Student: The target is the bacterial putative colanic acid biosynthesis acetyltransferase WcaF: MAKTIIQDLSRFKMPDGFRGKPGWYVQLWWIVQGTLFALSPQFLYGYRRWLLRLFGAKVGKGAIIRPTVRFQFPWKVTLGENAWIGDDVILYSLGPISVGDNAVVSQRSYLCTGSHDPGLPEFPIWQQPIIIESECWIATDVYVGPGVTIGQGTIVGARSSVFKSLPPMKVCVGSPARPVRDRQ

The starting design is a 67-residue minibinder: SLHFLQSPDFQRRMRKFIERTARIRELEAELARVRARYEREGAEADKSRILDLELDIDRNEMKIQLL

A model of the two together, with the target as the first chain:
């Protein structure tokens, strides 16, 4: 009598074209991120913008990106004008990530566009976009899950977990994050 | 080049770093007091105050990163 396996990782397959670039290009980015990007002096803001653009990111004028920021696939990332991306932020861009003009993503926050389906033994990977609209402030240690849009001007309080889209011009907190008051 | 530590710009940034670090310590102390009161009394005003203190701490930490 055969036993049913609920999760069989030997059956996992990466979907064709999931990364959006060939494997050697992904490997090149991994090496560059760990060296030329991560080891850059912090005041070289223009250099980091240029390097991200070289690897396909859309990066607006004046965006400030700390050298400790990590990008899974920068060619799926758009950073708006004057956006601030703080230390140790992870832009886990299995799918598209957009950070709007004058938006802030504070230290250690994690924007996660991908997950797996635990209901299938193949444990298939999937992705959906994240959109942080203009003038948002994502505070320290925030998780933002796949498919979330954070509406214009919304603040997400420290250590919140965002699993569903949030309305504009609010202050939202908690896990799951919910609006608790208007911004201003 | 070795004299950059005496430059007005570096000294201004160092003063701001010291000021923001001191401010964060003050905010953390107040946050601890308000959290303790909230645990005892459960007031909604204290819950709102906690949020504001957390945002102020984050604001100061972020400003340090930009120095």
């Amino acid at each position: 009598m055969a036993k049913t396996i609920i999760q069989d990782l030997s059956r996992f397959k990466m979907p064709d074209g999931f990364r959006g670039k060939p494997g050697w290009y992904v490997q090149l980015w991994w090496i560059v991120q760990g060296t030329l990007f991560a080891l850059s002096p912090q005041f070289l803001y223009g250099y980091r913008r240029w390097l991200l653009r070289l690897f396909g990111a859309k990066v607006g004028k004046g965006a400030i990106i700390r050298p400790t920021v990590r990008f899974q696939f920068p060619w799926k990332v758009t950073l708006g004008e004057n956006a601030w991306i703080g230390d140790d932020v992870i832009l886990y861009s299995l799918g598209p990530i957009s950070v709007g003009d004058n938006a802030v993503v504070s230290q250690r926050s994690y924007l996660c566009t991908g997950s797996h389906d635990p209901g299938l033994p193949e444990f298939p990977i999937w992705q959906q976009p994240i959109i942080i609209e203009s003038e948002c402030w994502i505070a320290t240690d925030v998780y933002v899950g796949p498919g979330v849009t954070i509406g214009q001007g919304t603040i997400v309080g420290a250590r919140s977990s965002v699993f569903k889209s949030l309305p504009p011009m609010k202050v939202c907190v908690g896990s799951p994050a919910r609006p608790v008051r208007d911004r201003q | 080049s070795l004299h950059f530590l005496q430059s007005p710009d570096f000294q201004r940034r160092m003063r701001k770093f010291i000021e923001r670090t001191a401010r964060i310590r003050e905010l953390e102390a107040e946050l601890a007091r308000v959290r303790a009161r909230y645990e005892r009394e459960g007031a909604e005003a204290d819950k709102s105050r906690i949020l504001d203190l957390e945002l102020d701490i984050d604001r100061n930490e972020m400003k340090i990163q930009l120095l």

How does it sit?

Tutor: Every structure and binding outcome here is a computer prediction, not a measurement. The binder lies against WcaF through its second helix. At one end, its Ser48 and Asp52 engage target Arg181, while its Leu51 rests on target Val171 and Val173. Midway, binder Leu55 and Arg59 lean on target Trp137, and binder Asp58, Glu61 and Gln65 all hydrogen-bond to target Gln107. Toward the far end, binder Met62 and Leu66 meet target Trp84.

Student: Taking this binder as the parent, is Asp58 to Ala with Gln65 to Ile an upgrade?

Tutor: No, it's a large predicted downgrade, with no reliable placement on the target. In the parent, Asp58 hydrogen-bonds to target Ser106, Gln107 and Trp137, and Gln65 to target Arg66, Gln107 and the Asp87 backbone. Neither new side chain can hydrogen-bond, which probably leaves polar partners unsatisfied.

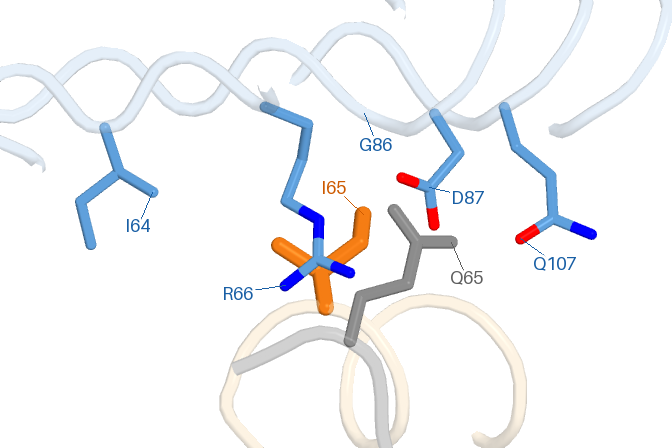
Gln65 to Ile, with the old side chain gray, the new one orange, and target residues including Arg66, Asp87 and Gln107 blue. Dashes in these pictures mark polar contacts in a single prediction; some don't hold up in repeat predictions, and the text doesn't count them.

Student: Does Asp52 to Ile with Asp58 to Tyr bind more tightly or more loosely?

Tutor: Far more loosely, by prediction, and no convincing complex forms. Isoleucine cannot keep Asp52's salt bridge to target Arg181, and tyrosine may be too bulky for Asp58's site. Either edit could be responsible.

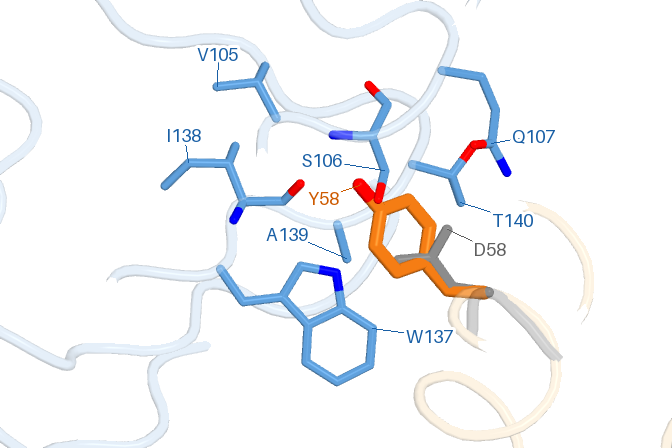
Asp58 to Tyr, laid onto the parent's pose, near target Ser106, Gln107 and Trp137.

Student: Does Asp58 to Asn with Gln65 to Ser bind more tightly?

Tutor: No, predicted binding is far weaker, and the pose is uncertain. Asparagine keeps aspartate's size but loses its charge and turns an acceptor into a donor, while serine lacks glutamine's reach. Merely staying polar seems insufficient at one or both positions.

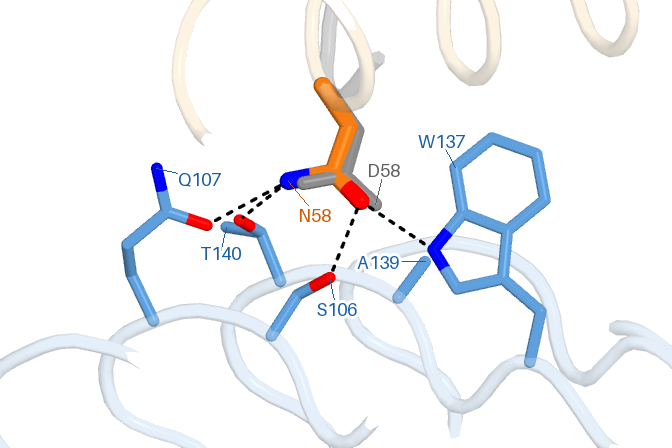
Asp58 to Asn among target Ser106, Gln107 and Trp137.

Student: Is Ser48 to His with Lys63 to Leu an upgrade?

Tutor: Yes, it's a predicted upgrade, and this mutant becomes the parent. His48 keeps serine's hydrogen bond to target Arg181 and also packs against it, as a flat ring can. Binder position 63 only grazes target Trp84 before and after. The added packing may explain the gain, though the edits aren't separated.

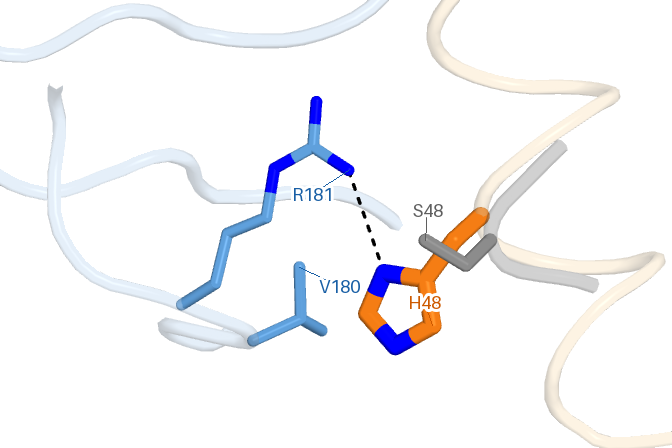
Ser48 to His beside target Val180 and Arg181.

Student: Is binding tighter or looser with His48 to Asp and Gln65 to Ile?

Tutor: It's computed to be far looser, without a dependable pose. Aspartate might seem suited to target Arg181, but it gives up the ring, while isoleucine removes Gln65's amide. Both mutants carrying Ile65 fare badly, which casts suspicion on it without isolating it.

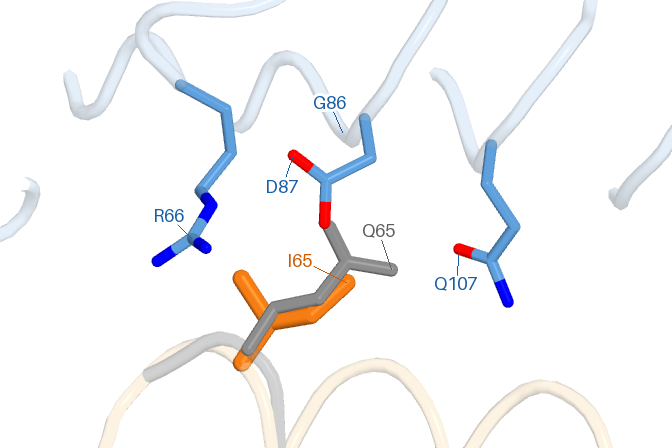
Gln65 to Ile near target Arg66, Asp87 and Gln107.

Student: Does Leu55 to Tyr with Glu61 to Asp tighten binding?

Tutor: No, modelled binding is much weaker, and the binder has no clear placement. The parent's Leu55 fits against target Trp137 and Ile155, where tyrosine may be too large. Binder Asp61, one carbon shorter than glutamate, may also fall short of target Gln107.

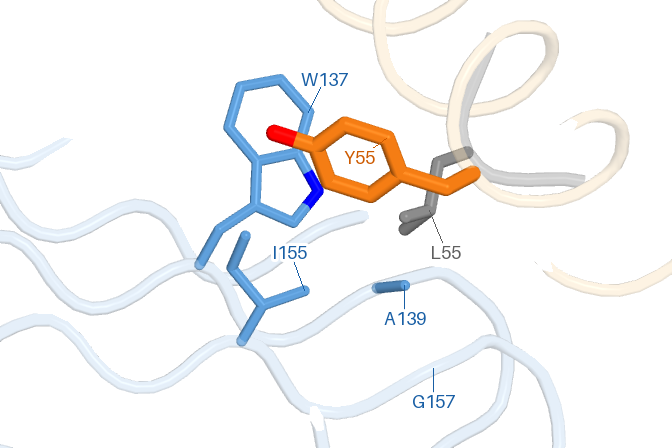
Leu55 to Tyr beside target Trp137 and Ile155.

Student: Is His48 to Arg with Glu61 to Arg an upgrade?

Tutor: No, it's a predicted downgrade. Both positions exchange a hydrogen bond for a nearby like charge: binder Arg48 sits close to target Arg181, and binder Arg61 close to target Arg108. Repulsion is a likely cause.

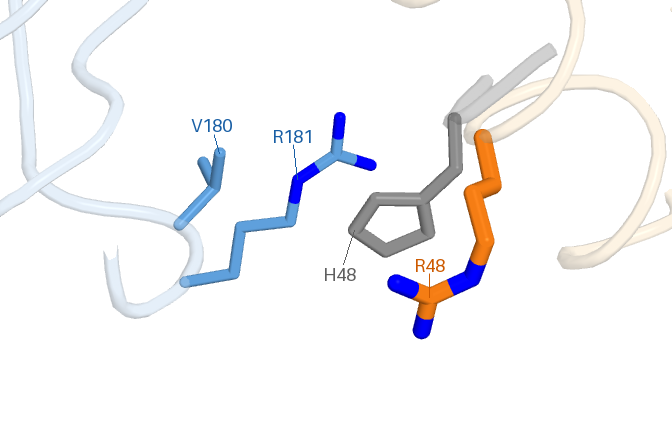
His48 to Arg near target Val180 and Arg181.

Student: Does Asp56 to Glu with Leu66 to Ile bind more tightly or more loosely?

Tutor: More tightly, by prediction, so both edits carry forward. Binder position 56 has no lasting contact either way, and Ile66 touches target Ile64 and Trp84 as leucine does. Elsewhere, binder Met62 gains packing on target Val104, while binder His48 loses its packing on target Arg181. Isoleucine's branching may fit better, but the contacts don't clearly explain the gain.

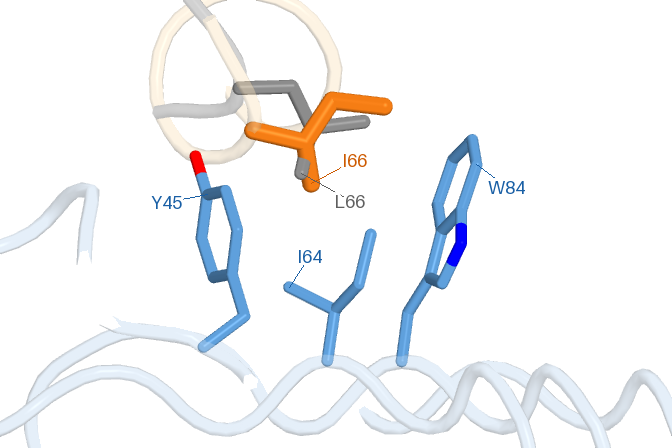
Leu66 to Ile beside target Tyr45, Ile64 and Trp84.

Student: Does Gln65 to Arg with Ile66 to Tyr bind more tightly than this parent?

Tutor: No, it's expected to bind far more weakly, and no trustworthy pose emerges. The first edit would replace a hydrogen-bonding amide with positive charge near target Arg66. The second may crowd target Ile64 and Trp84.

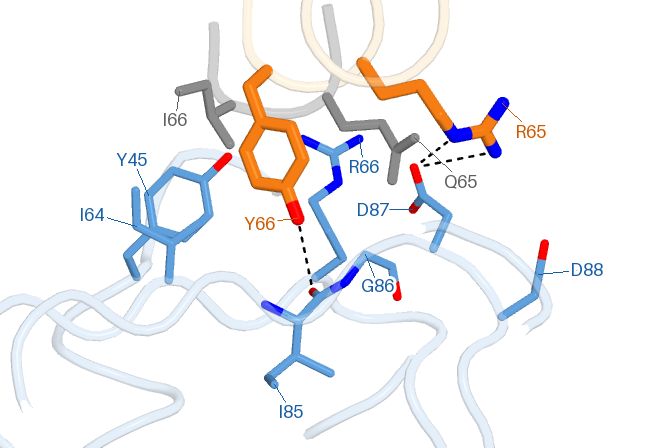
Gln65 to Arg and Ile66 to Tyr near target Ile64, Arg66 and Asp87.

Student: Is Gln6 to Phe with Ala43 to Asp an upgrade?

Tutor: No, it's a predicted sideways move, and the parent stays. Both positions lie in binder loops, with no persistent target contact before or after, which probably explains the indifference.

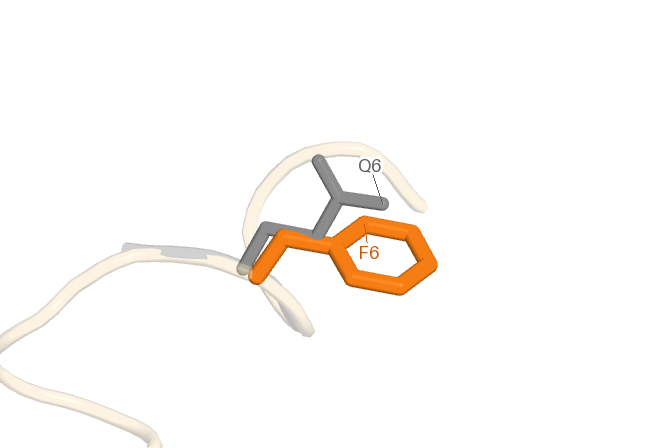
Gln6 to Phe, with no target residue close enough to draw.

Student: Is binding tighter or looser with Asp58 to Leu and Gln65 to Asn?

Tutor: Far looser, as modelled. Leu58 touches target Trp137 and Ala158 but loses hydrogen bonds to target Ser106, Gln107, Trp137 and the Thr140 backbone. Binder Asn65 still bonds to target Arg66 and Asp87, but no longer to Gln107. The binder's His48 and Glu61 also lose hydrogen bonds, and its Leu51 leaves target Val173. Packing apparently cannot replace this polar network.

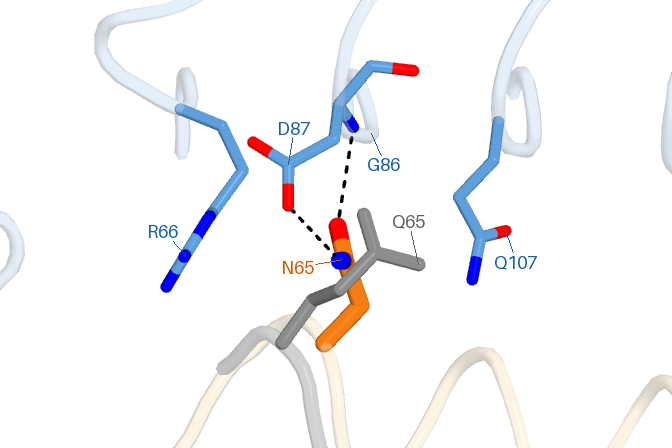
Gln65 to Asn among target Arg66, Asp87 and Gln107.

Student: Does Lys47 to Phe with Leu51 to Ile bind more tightly?

Tutor: Yes, predicted binding is tighter, making this mutant the parent. Lys47 has no regular partner, whereas Phe47 lies on target Val180. Binder Ile51 keeps target Val173 but gives up Val171 and Arg181. Binder His48 now packs against target Val180 and Arg181, and binder Glu54 forms a salt bridge with target Arg159. Together the edits may seat the helix better on these nonpolar strand residues.

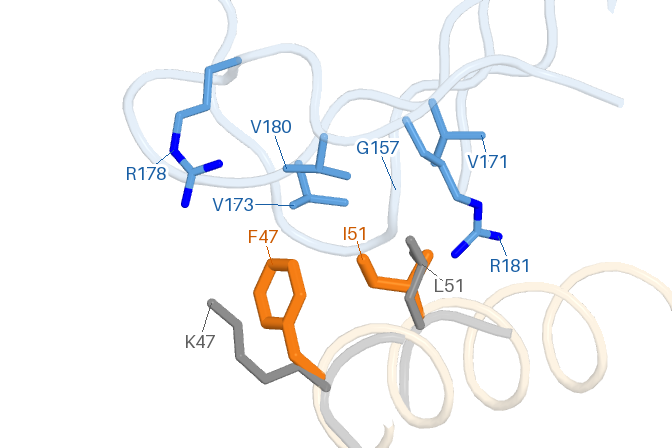
Lys47 to Phe and Leu51 to Ile near target Val171, Val173 and Val180.

Student: Is Phe47 to Tyr with Ile51 to Arg an upgrade?

Tutor: No, it's a large computed downgrade. Tyr47 leaves target Val180 and only brushes Val173, and binder His48 loses its hold on target Arg181. Binder Arg51 still touches target Val173, but its charge probably suits a nonpolar patch flanked by arginines poorly.

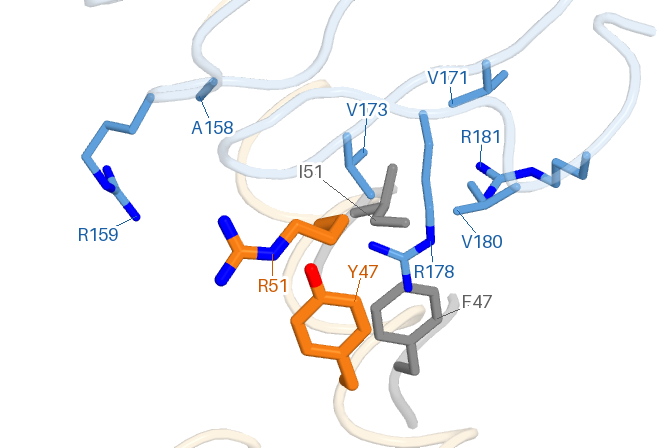
Phe47 to Tyr and Ile51 to Arg near target Val173, Val180 and Arg181.

Student: Does Asp52 to Tyr with Leu67 to Tyr bind more tightly or more loosely?

Tutor: More loosely, by prediction. At the binder's tip, Tyr67 packs against and hydrogen-bonds to target Gln42, which leucine hardly reaches. But binder Tyr52 loses the salt bridge to target Arg181, binder Glu54 loses its bridge to target Arg159, and binder His48 leaves target Val180. These losses seem to outweigh the new contact.

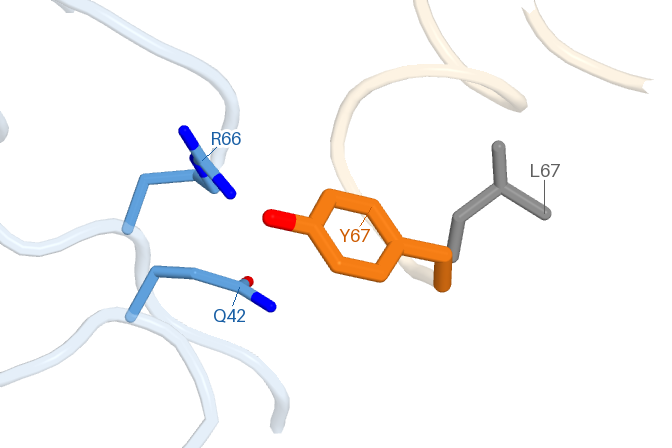
Leu67 to Tyr near target Gln42 and Arg66.

Student: Does Arg35 to Trp with Met62 to Gln tighten binding?

Tutor: No, expected binding is weaker. Trp35, in the binder's first helix, removes a like charge near target Arg159 but finds no steady partner. Binder Met62 rests on target Trp84 and Gly86; glutamine touches target Trp84, Val104 and Ser106, hydrogen-bonding to the serine. Burying an amide may cost more than that bond repays, though the contacts leave the cause open.

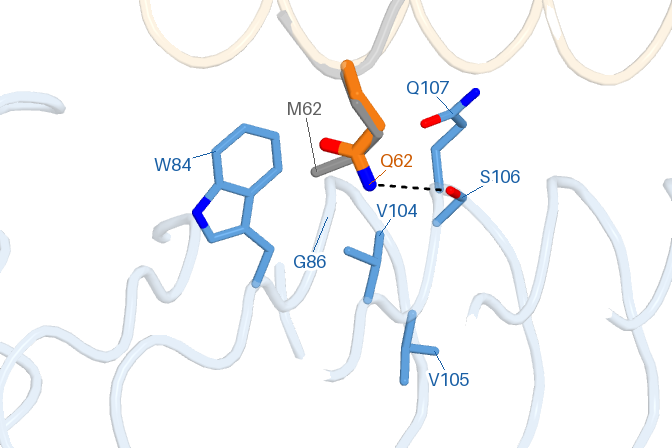
Met62 to Gln among target Trp84, Val104 and Ser106.

Student: Is Ile51 to Lys with Leu63 to Tyr an upgrade?

Tutor: No, it's a steep predicted downgrade. The two positions still touch target Val173 and Trp84 respectively, but binder Phe47 loses target Val180 and binder His48 loses target Arg181. The resemblance to the Arg51 mutant suggests that positive charge there unsettles its neighbours.

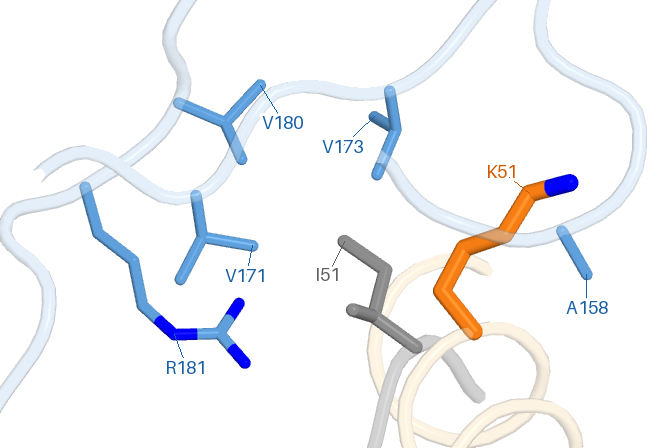
Ile51 to Lys near target Val173, Val180 and Arg181.

Student: Is binding tighter or looser with Arg59 to Ala and Glu61 to Ala?

Tutor: Neither; it's predicted to bind about as well, so the parent stays. Ala59 still touches target Trp137, while binder Ala61 loses the hydrogen bond to target Gln107. Neither long side chain appears essential, so the earlier losses involving position 61 probably reflect the incoming residue or the accompanying edit.

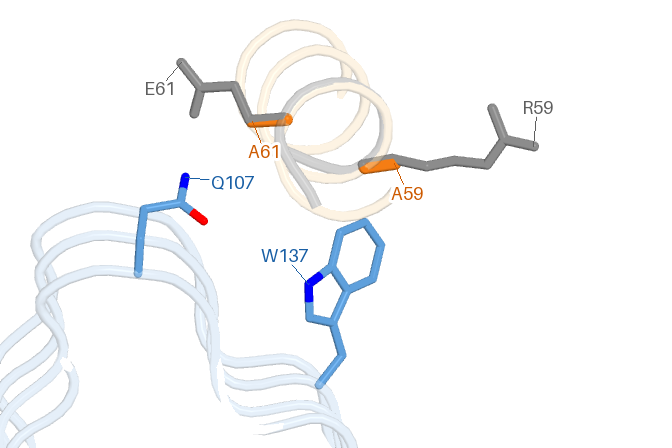
Arg59 to Ala and Glu61 to Ala beside target Gln107 and Trp137.

Student: Which design comes out best overall?

Tutor: The one carrying Lys47 to Phe, Ser48 to His, Leu51 to Ile, Asp56 to Glu, Lys63 to Leu and Leu66 to Ile. It has a confidently modelled interface and is predicted to bind far better than the start: SLHFLQSPDFQRRMRKFIERTARIRELEAELARVRARYEREGAEADFHRIIDLELEIDRNEMLIQIL

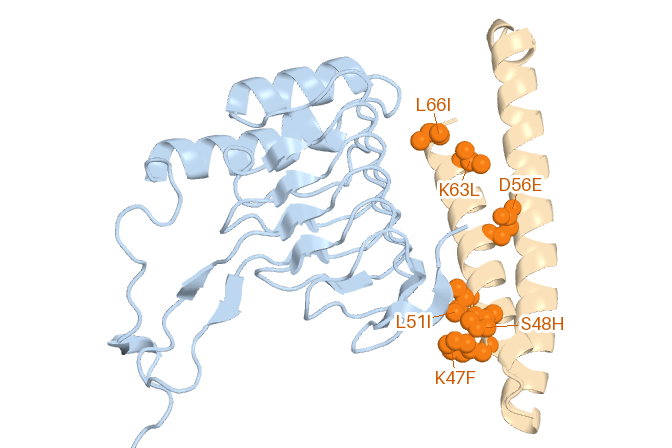
The final complex, with the target pale blue, the binder pale orange and side chains differing from the start as orange spheres.

Student: What does this target want from a binder?

Tutor: The predictions favor a helix with a precise polar core and nonpolar packing around it, though paired edits make individual roles inferences. On the binder, they favor Asp58 and Gln65 for hydrogen bonds around target Gln107, His48 and Asp52 facing target Arg181, and Glu54 facing target Arg159. For packing, they favor binder Phe47 and Ile51 on the target's valines, Leu55 on target Trp137, and Met62, Leu63 and Ile66 around target Trp84. Binder positions 59 and 61 tolerate alanine.

They disfavor replacing that polar core, losing the salt bridges, or putting positive charge at binder positions 48, 51, 61 or 65. Tyrosine at 55 or 66 and glutamine at 62 are also suspect, so the favored choice there is a nonpolar side chain of moderate size.